The only histidine in this target, an SCP2 domain-containing protein from unclassified Oceanospirillaceae, sits in a loop, with a valine before it and two alanines and a proline after it. The binder is a nanobody of 115 residues. Every structure and outcome here is computed rather than measured, so the predicted effects on binding may be mistaken.

Target sequence: MLDLEDLFQQMQQRFNAQAAENIEAVFQYNLSDQQAFSCEIKDASCSFKSGVHAAPDIVLTLSSDLIVEIIAGQADAMPAFMEGSIVAEGDLTLAPALASLFANANE

Starting nanobody: QVQLQESGGGLVQAGGSLRLSCAASGSTVSDQDMTWYRQAPGKQREWVATMKKDGRIHYASSVEGRFTLSRDNAKNTVYLQMNSLKPEDTAVYYCNLYEDDDDYWGQGTQVTVSS

A model of the two together, with the target as the first chain:
């Protein structure tokens, strides 16, 4: 079972503020096997909350195993989108930005 | 105090149309993010559509092309026009107003689509 507070900490550590300078958006993550969470990007900062955000710009559906692998650099988000392992709804122009917003620990 | 009142739900045949209304008091709909969610029995609440305060509108893929968000600023009301309704659209529909990191929900309106 994924610990959301630990996940938020890891995602915060990987957050790239320079990539976020021109982005103001709410990314809703619907995890297929546990509680959802959201990431609000504003003023080159990110903030995480458990649960469903009231006003998302893009809604992503994926497994908790997959998001952990992506954050750890063990899987790539774009191939996952192409094969349907991540389903995106809403403002799809935001989906490519995820790779630059949350870089691997080695980047 | 912010209050939201949904209306316009009801029973309709598949292929029909309904228009839901969300009337707000205590806040101005044109200054805030407004969202519709729906919840069918035994399912999690599902995002339907959002109108951001800057005018951008986004829809869930299951309703895009069939549902349209709009607002009437004089009546302080947002609308969800639902066309080509399907039985899977059956749910309680909730309006949400998001203001300064707080969200406000209405009590919901039932939409039932019969085959």
């Amino acid at each position: 079972m994924l610990d959301l507070e630990d996940l938020f900490q890891q995602m915060q550590q990987r957050f790239n503020a320079q990539a976020a300078e021109n982005i103001e958006a709410v990314f809703q993550y619907n995890l297929s096997d546990q509680q959802a969470f959201s990431c609000e990007i504003k003023d080159a900062s990110c903030s995480f909350k458990s649960g469903v955000h009231a006003a998302p710009d893009i809604v992503l559906t994926l497994s908790s195993d997959l998001i952990v692998e992506i954050i750890a650099g063990q899987a790539d988000a774009m191939p996952a989108f192409m094969e349907g392992s991540i389903v995106a709804e809403g403002d799809l122009t935001l989906a490519p930005a995820l790779a630059s917003l949350f870089a691997n620990a080695n980047e | 105090q912010v209050q939201l009142q949904e209306s316009g739900g009801g029973l309709v045949q598949a292929g029909g149309s309904l228009r839901l209304s969300c009337a707000a008091s205590g806040s101005t709909v044109s200054d805030q993010d407004m969202t519709w969610y729906r919840q069918a029995p035994g399912k999690q609440r599902e995002w339907v559509a959002t109108m951001k305060k800057d005018g951008r509108i986004h829809y869930a893929s299951s309703v895009e092309g069939r549902f349209t968000l709009s607002r009437d600023n004089a009546k302080n009301t947002v609308y969800l026009q639902m066309n080509s309704l399907k039985p899977e659209d059956t749910a309680v529909y909730y309006c949400n107003l998001y203001e300064d990191d707080d969200d406000y929900w209405g009590q919901g309106t039932q939409v039932t689509v019969s085959s």

Residues are numbered sequentially along each chain, not by an antibody scheme. Every substitution is in the nanobody, and each trial is made on and compared with the working design, the best one so far.

## Trial 1: positions 50 and 96

Is Thr50 to Pro in CDR2, together with Asn96 to Asp in CDR3, deleterious to binding? Yes, the pair is predicted to be deleterious, and the starting nanobody remains the working design.

Neither the start nor the variant settles into a reliable position on the target, so contacts cannot explain the loss. Proline restricts the backbone and aspartate adds a negative charge, but their effects cannot be separated here.

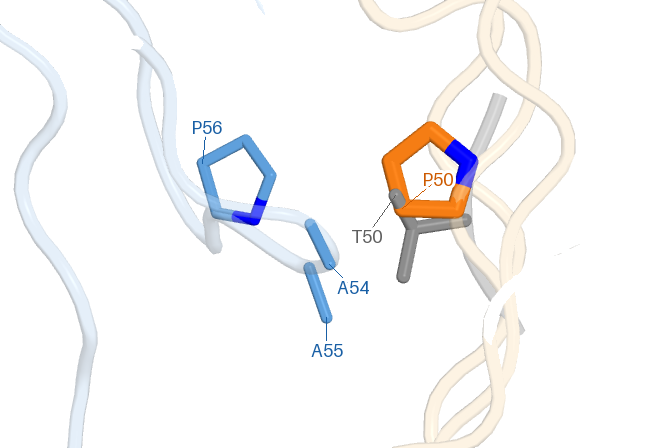
Thr50 to Pro near the target's Ala54, Ala55 and Pro56, with the old side chain in gray, the new one in orange and target residues in blue. Dashes in these pictures mark polar contacts in a single prediction; the description keeps to bonds found in a majority of the models.

## Trial 2: position 58

Does His58 to Asp, in CDR2, raise, lower or preserve binding? It lowers predicted binding and is dropped.

A flat, mostly neutral ring gives way to a short acid. The placement of the nanobody is uncertain with either residue, so no particular contact can be blamed.

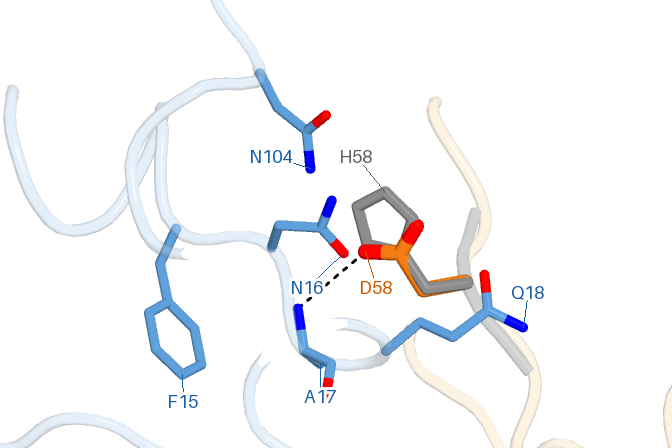
His58 to Asp, with the old binder laid onto the new pose, near the target's Phe15, Asn16, Ala17, Gln18 and Asn104.

## Trial 3: position 98

Is the Tyr98 to Lys variant, altered in CDR3, better, worse or a tie? Worse, by prediction, so Tyr98 stays.

Lysine puts a flexible, positively charged chain in place of an aromatic ring. Neither version docks convincingly, which leaves the cause open.

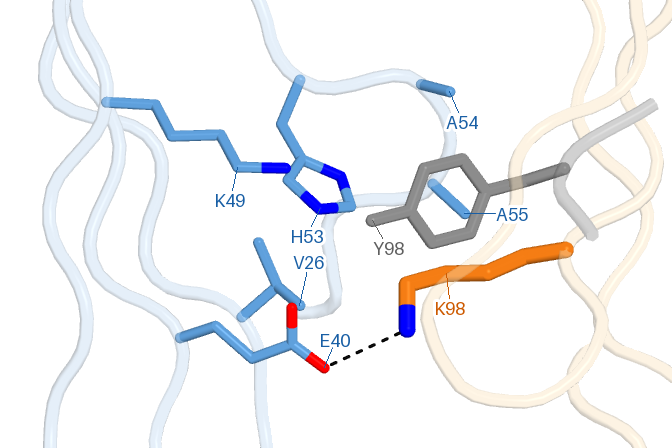
Tyr98 to Lys, with the target's Glu40, Lys49, His53, Ala54 and Ala55 among the residues drawn.

## Trial 4: position 35

Does the variant with Thr35 to Leu, in CDR1, outperform the working design? No, it underperforms in the prediction and is set aside.

Leucine is larger than threonine and has no hydroxyl for hydrogen bonding. Either difference might matter, but there is still no dependable complex in which to check.

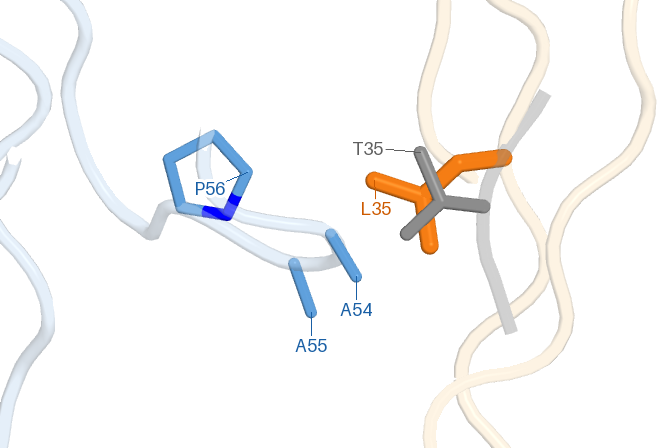
Thr35 to Leu beside the target's Ala54, Ala55 and Pro56.

## Trial 5: position 98

Does Tyr98 to Val, in CDR3, damage binding? It does not; predicted binding improves greatly, and this variant becomes the working design.

The nanobody now takes up a well-defined position, with Val98 resting against the target's Ala54 and Ala55. Alanines offer only methyl groups and backbone, a reasonable match for a compact nonpolar side chain. That fit may help the complex settle, though without a trustworthy earlier pose it does not show that tyrosine was in the way.

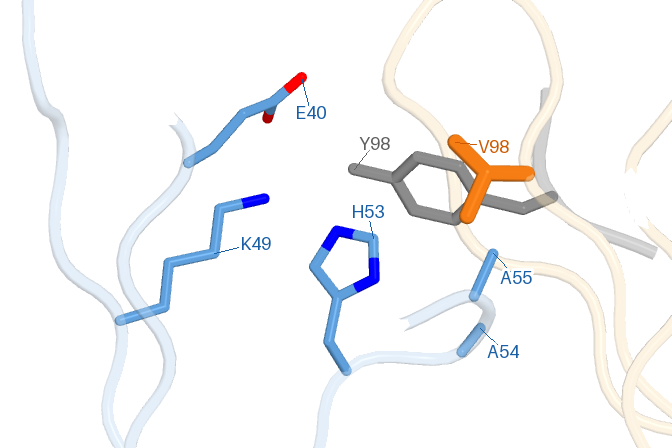
Tyr98 to Val with the target's Glu40, Lys49, His53, Ala54 and Ala55.

## Trial 6: position 96

Is Asn96 to Asp, made alone in CDR3, deleterious? Yes, the model finds it strongly deleterious, and Asn96 is retained.

Both residues lie against the target's Ala54, but elsewhere the nanobody's framework Tyr37 loses its hydrogen bond to the target's Gln28. Asparagine and aspartate are nearly the same shape, which points to charge as the likely problem. A carboxylate is costly to pull out of water, and an alanine has no opposite charge to offer in return.

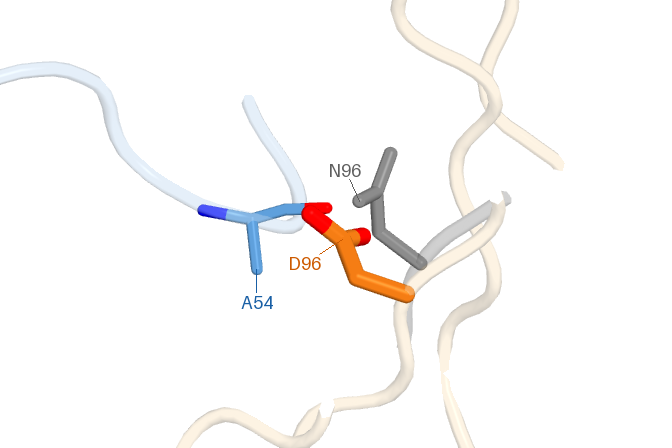
Asn96 to Asp next to the target's Ala54.

## Trial 7: position 58

Does His58 to Phe, in CDR2, raise, lower or preserve binding? It raises computed binding, and Phe58 joins the working design.

His58 lies against the target's Gly90 and Asp91 and makes a hydrogen bond to the Gly90 backbone. Phenylalanine gives up that bond and keeps the packing. Glycine has no side chain, so it leaves a flat stretch of backbone exposed, and a larger, less polar ring plausibly covers it well enough to outweigh the lost bond.

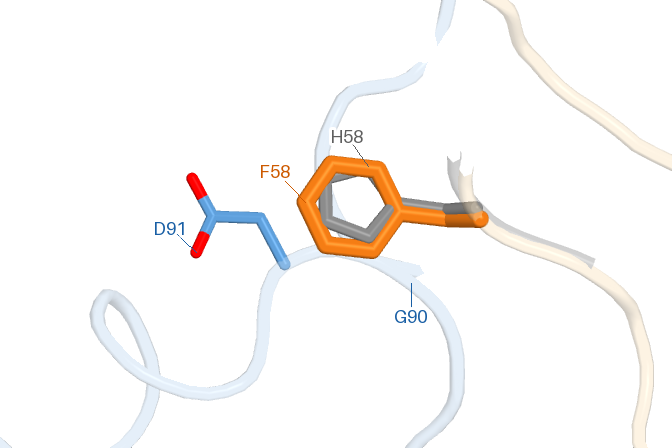
His58 to Phe against the target's Gly90 and Asp91.

## Trial 8: positions 97 and 103

Is the variant with Leu97 to Asn and Asp103 to Glu, both in CDR3, better, worse or a tie? Better, according to the prediction, and both substitutions are carried forward.

Residue 97 only grazes the target's Ala54, before and after. Asp103 forms a salt bridge with the target's Lys49 and packs against Ala54. Glu103 keeps both contacts, and adds packing against the target's His53 and a hydrogen bond to the Ala54 backbone. Meanwhile the nanobody's Val98 loses touch with Ala54. Glutamate's extra methylene offers a plausible explanation in longer reach, but the gain belongs to the pair, since neither substitution is made alone.

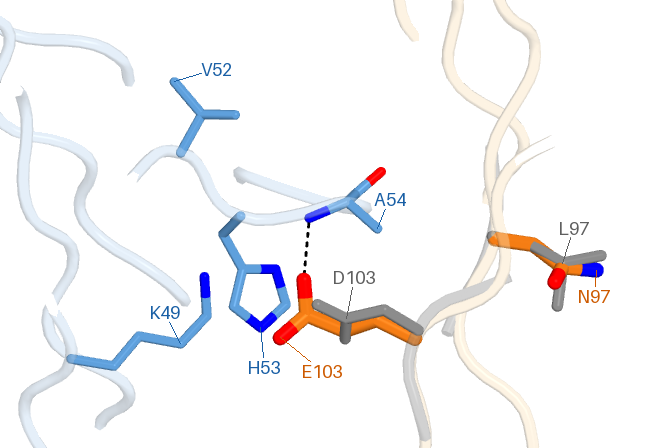
Asp103 to Glu and Leu97 to Asn with the target's Lys49, Val52, His53 and Ala54.

## Trial 9: position 58

Does the variant with Phe58 to Glu, in CDR2, outperform the working design? No, it is predicted to underperform by a wide margin, so Phe58 stays.

Phenylalanine covers the target's Gly90 and Asp91, whereas the glutamate variant has no reliable placement at all. Removing the ring and bringing an acid close to Asp91 could both contribute. Aspartate also fares poorly at this position in trial 2.

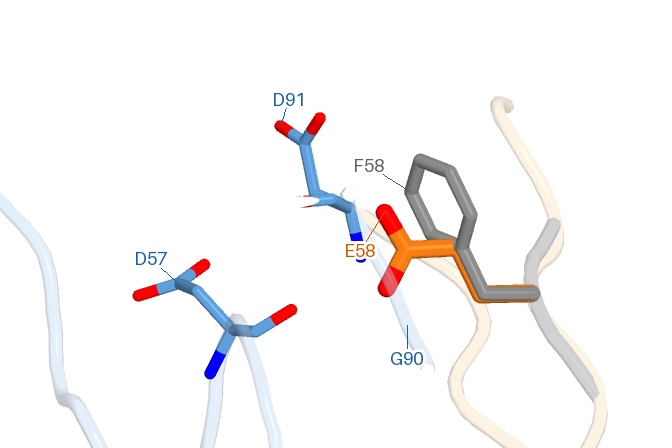
Phe58 to Glu, with the variant laid onto the earlier design's pose, near the target's Asp57, Gly90 and Asp91.

## Trial 10: position 103

Does Glu103 to Thr, in CDR3, damage binding? It does; modelled binding suffers badly, and Glu103 is kept.

Threonine still touches the target's Ala54, but the salt bridge to Lys49, the packing on His53 and the bond to the Ala54 backbone all disappear. The nanobody's framework loses contacts too: Tyr37 with the target's Gln28, Gln44 with the backbone of its Ala36, and Arg45 with its Val52. A short, neutral side chain seems unable to replace an acid that helps hold the wider interface in place.

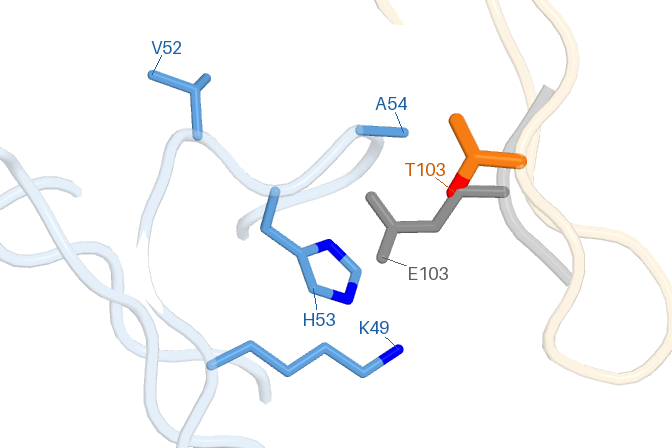
Glu103 to Thr with the target's Lys49, Val52, His53 and Ala54.

## Trial 11: positions 50 and 96

Is Thr50 to Ser in CDR2, combined with Asn96 to Tyr in CDR3, deleterious? Yes, severely so in the prediction, and neither is adopted.

In the working design, Thr50 just brushes the target's Pro56 and Asn96 packs against its Ala54. The variant no longer docks convincingly. Serine removes only a methyl group, while tyrosine adds a whole ring where the chains already meet, so crowding at 96 is a reasonable suspicion that this pair cannot confirm.

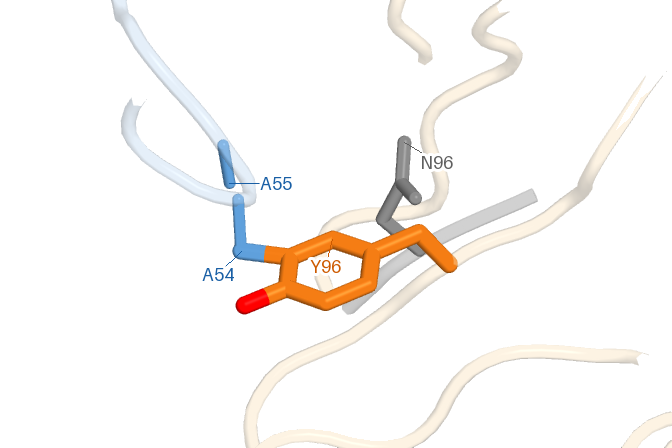
Asn96 to Tyr near the target's Ala54 and Ala55.

## Trial 12: positions 58 and 103

Do Phe58 to His in CDR2 and Glu103 to Asp in CDR3 together raise, lower or preserve binding? They lower expected binding, and the working design stands.

Both restore starting residues. His58 keeps the packing on the target's Gly90 and Asp91 and regains its bond to the Gly90 backbone. Asp103 keeps the salt bridge to the target's Lys49 and the contact with Ala54, but loses the His53 packing and the Ala54 backbone bond. The result agrees with trials 7 and 8, without showing how much each reversal costs.

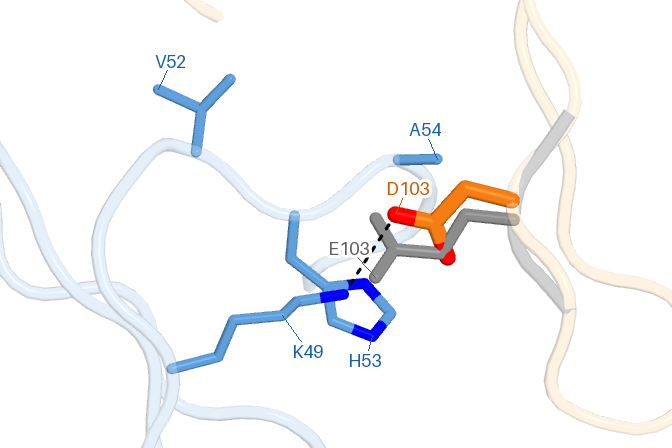
Glu103 to Asp with the target's Lys49, Val52, His53 and Ala54.

## Trial 13: position 58

Is the Phe58 to Ile variant, altered in CDR2, better, worse or a tie? Much worse, as computed, and it is discarded.

Phenylalanine's packing on the target's Gly90 and Asp91 gives way to a complex with no dependable pose. Isoleucine is hydrophobic too, so that property alone appears insufficient. Histidine and phenylalanine both support a defined pose, which suggests that this surface prefers a flat ring to a branched chain.

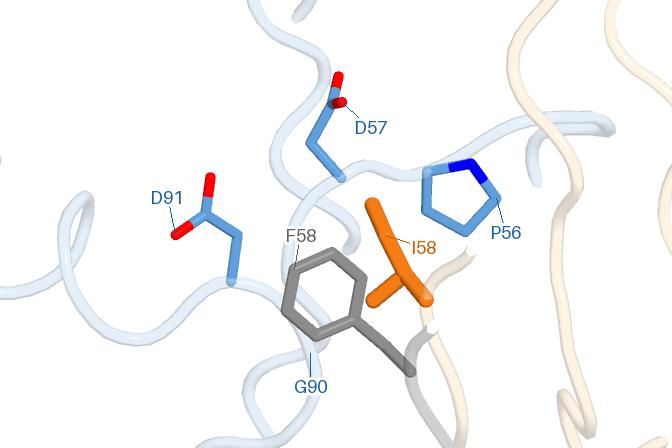
Phe58 to Ile near the target's Pro56, Asp57, Gly90 and Asp91.

## Trial 14: positions 33 and 35

Does the variant with Asp33 to Asn and Thr35 to Leu, both in CDR1, outperform the working design? No, its predicted binding falls far short, and both original residues stay.

Asp33 sits close to the target's Asp57, a pairing of like charges that asparagine might relieve. Thr35, however, makes a hydrogen bond to the backbone of the target's Ala54, which a leucine side chain cannot do. The variant's placement becomes uncertain. Leucine's poor showing in trial 4 makes it the likelier cause, and the effect of Asn33 alone is unknown.

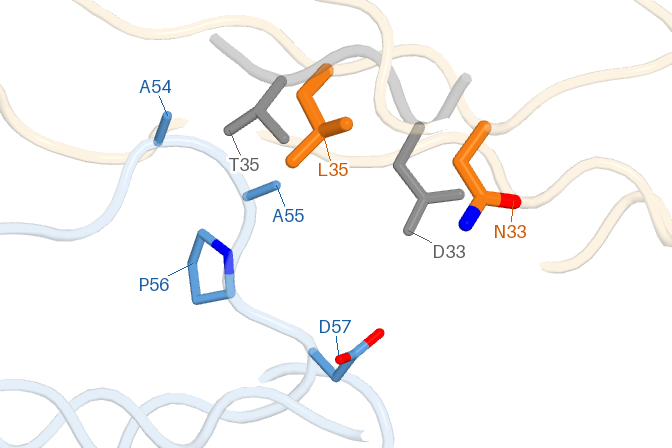
Thr35 to Leu and Asp33 to Asn with the target's Ala54, Ala55, Pro56 and Asp57.

## Trial 15: position 98

Does Val98 to Tyr, in CDR3, damage binding? It does not; predicted binding is about the same. With no clear gain, Val98 remains.

Valine now touches only the target's Ala55. Tyrosine keeps that contact, packs against the target's Glu40 and His53, and forms a hydrogen bond to Glu40, yet these additions bring no evident benefit. The large advantage of valine in trial 5 therefore depends on the surrounding sequence. Perhaps the substitutions since adopted at 58, 97 and 103 steady the complex enough for either residue to serve.

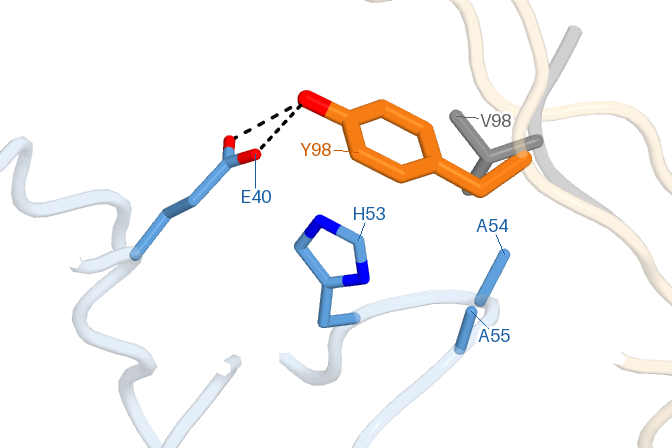
Val98 to Tyr with the target's Glu40, His53, Ala54 and Ala55.

## Trial 16: position 35

Is Thr35 to Gln, in CDR1, deleterious? Yes, it is predicted to be highly deleterious, so Thr35 stays.

Glutamine preserves the hydrogen bond to the target's Ala54 backbone and adds packing on Ala55. The nanobody's Asn96 and Val98 gain contacts with Ala54, and its Ser61 with the target's Glu89. But framework Tyr37 loses its bond to the target's Gln28 and its packing on His53 and Pro56. The longer side chain probably shifts the target loop away from Tyr37, at a cost the new contacts do not repay. With leucine also disfavored, small size seems to matter here.

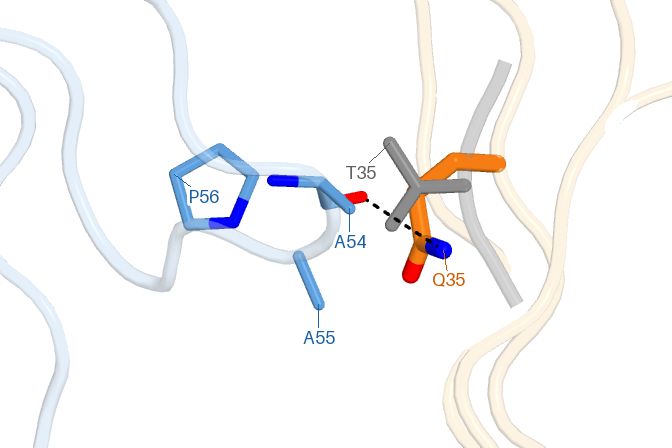
Thr35 to Gln against the target's Ala54, Ala55 and Pro56.

## The resulting design

The best design overall comes from trial 8 and carries His58 to Phe, Leu97 to Asn, Tyr98 to Val and Asp103 to Glu. It is predicted to bind far better than the start, with a confidently modelled interface.

Final nanobody: QVQLQESGGGLVQAGGSLRLSCAASGSTVSDQDMTWYRQAPGKQREWVATMKKDGRIFYASSVEGRFTLSRDNAKNTVYLQMNSLKPEDTAVYYCNNVEDDDEYWGQGTQVTVSS

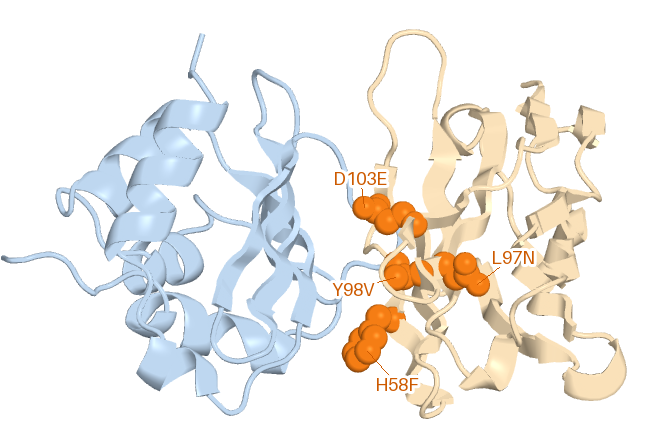
The whole final complex, with the target in pale blue, the binder in pale orange and the side chains that differ from the start as orange spheres.

## What this target wants

The predictions favor a binder that fits closely around the target loop from Val52 to Pro56. In the nanobody, that means small, polar Thr35 bonded to the loop's backbone and neutral Asn96 against it. Framework Tyr37, Arg45, Trp47 and Trp105 supply much of the packing. None of these four is varied, but Tyr37 loses its bond to the target's Gln28 in three strongly disfavored variants.

Position 58 favors a flat ring, preferably phenylalanine, over the target's Gly90 and Asp91. Position 103 favors an acid paired with the target's Lys49, with glutamate also reaching the histidine loop. Position 98 accepts valine or tyrosine once the rest is in place. Further modelled salt bridges, none tested by substitution, join the nanobody's Lys52, Arg56 and Asp101 to the target's Asp57, Asp91 and Lys42, respectively.

The predictions argue against larger side chains at 35, a negative charge at 96, acids or isoleucine at 58, and a short neutral residue at 103. Lysine at 98 and bulk at 96 are also doubtful, on weaker evidence. Extra contacts do not by themselves improve predicted binding, least of all when they come at the expense of the framework's hold on the loop.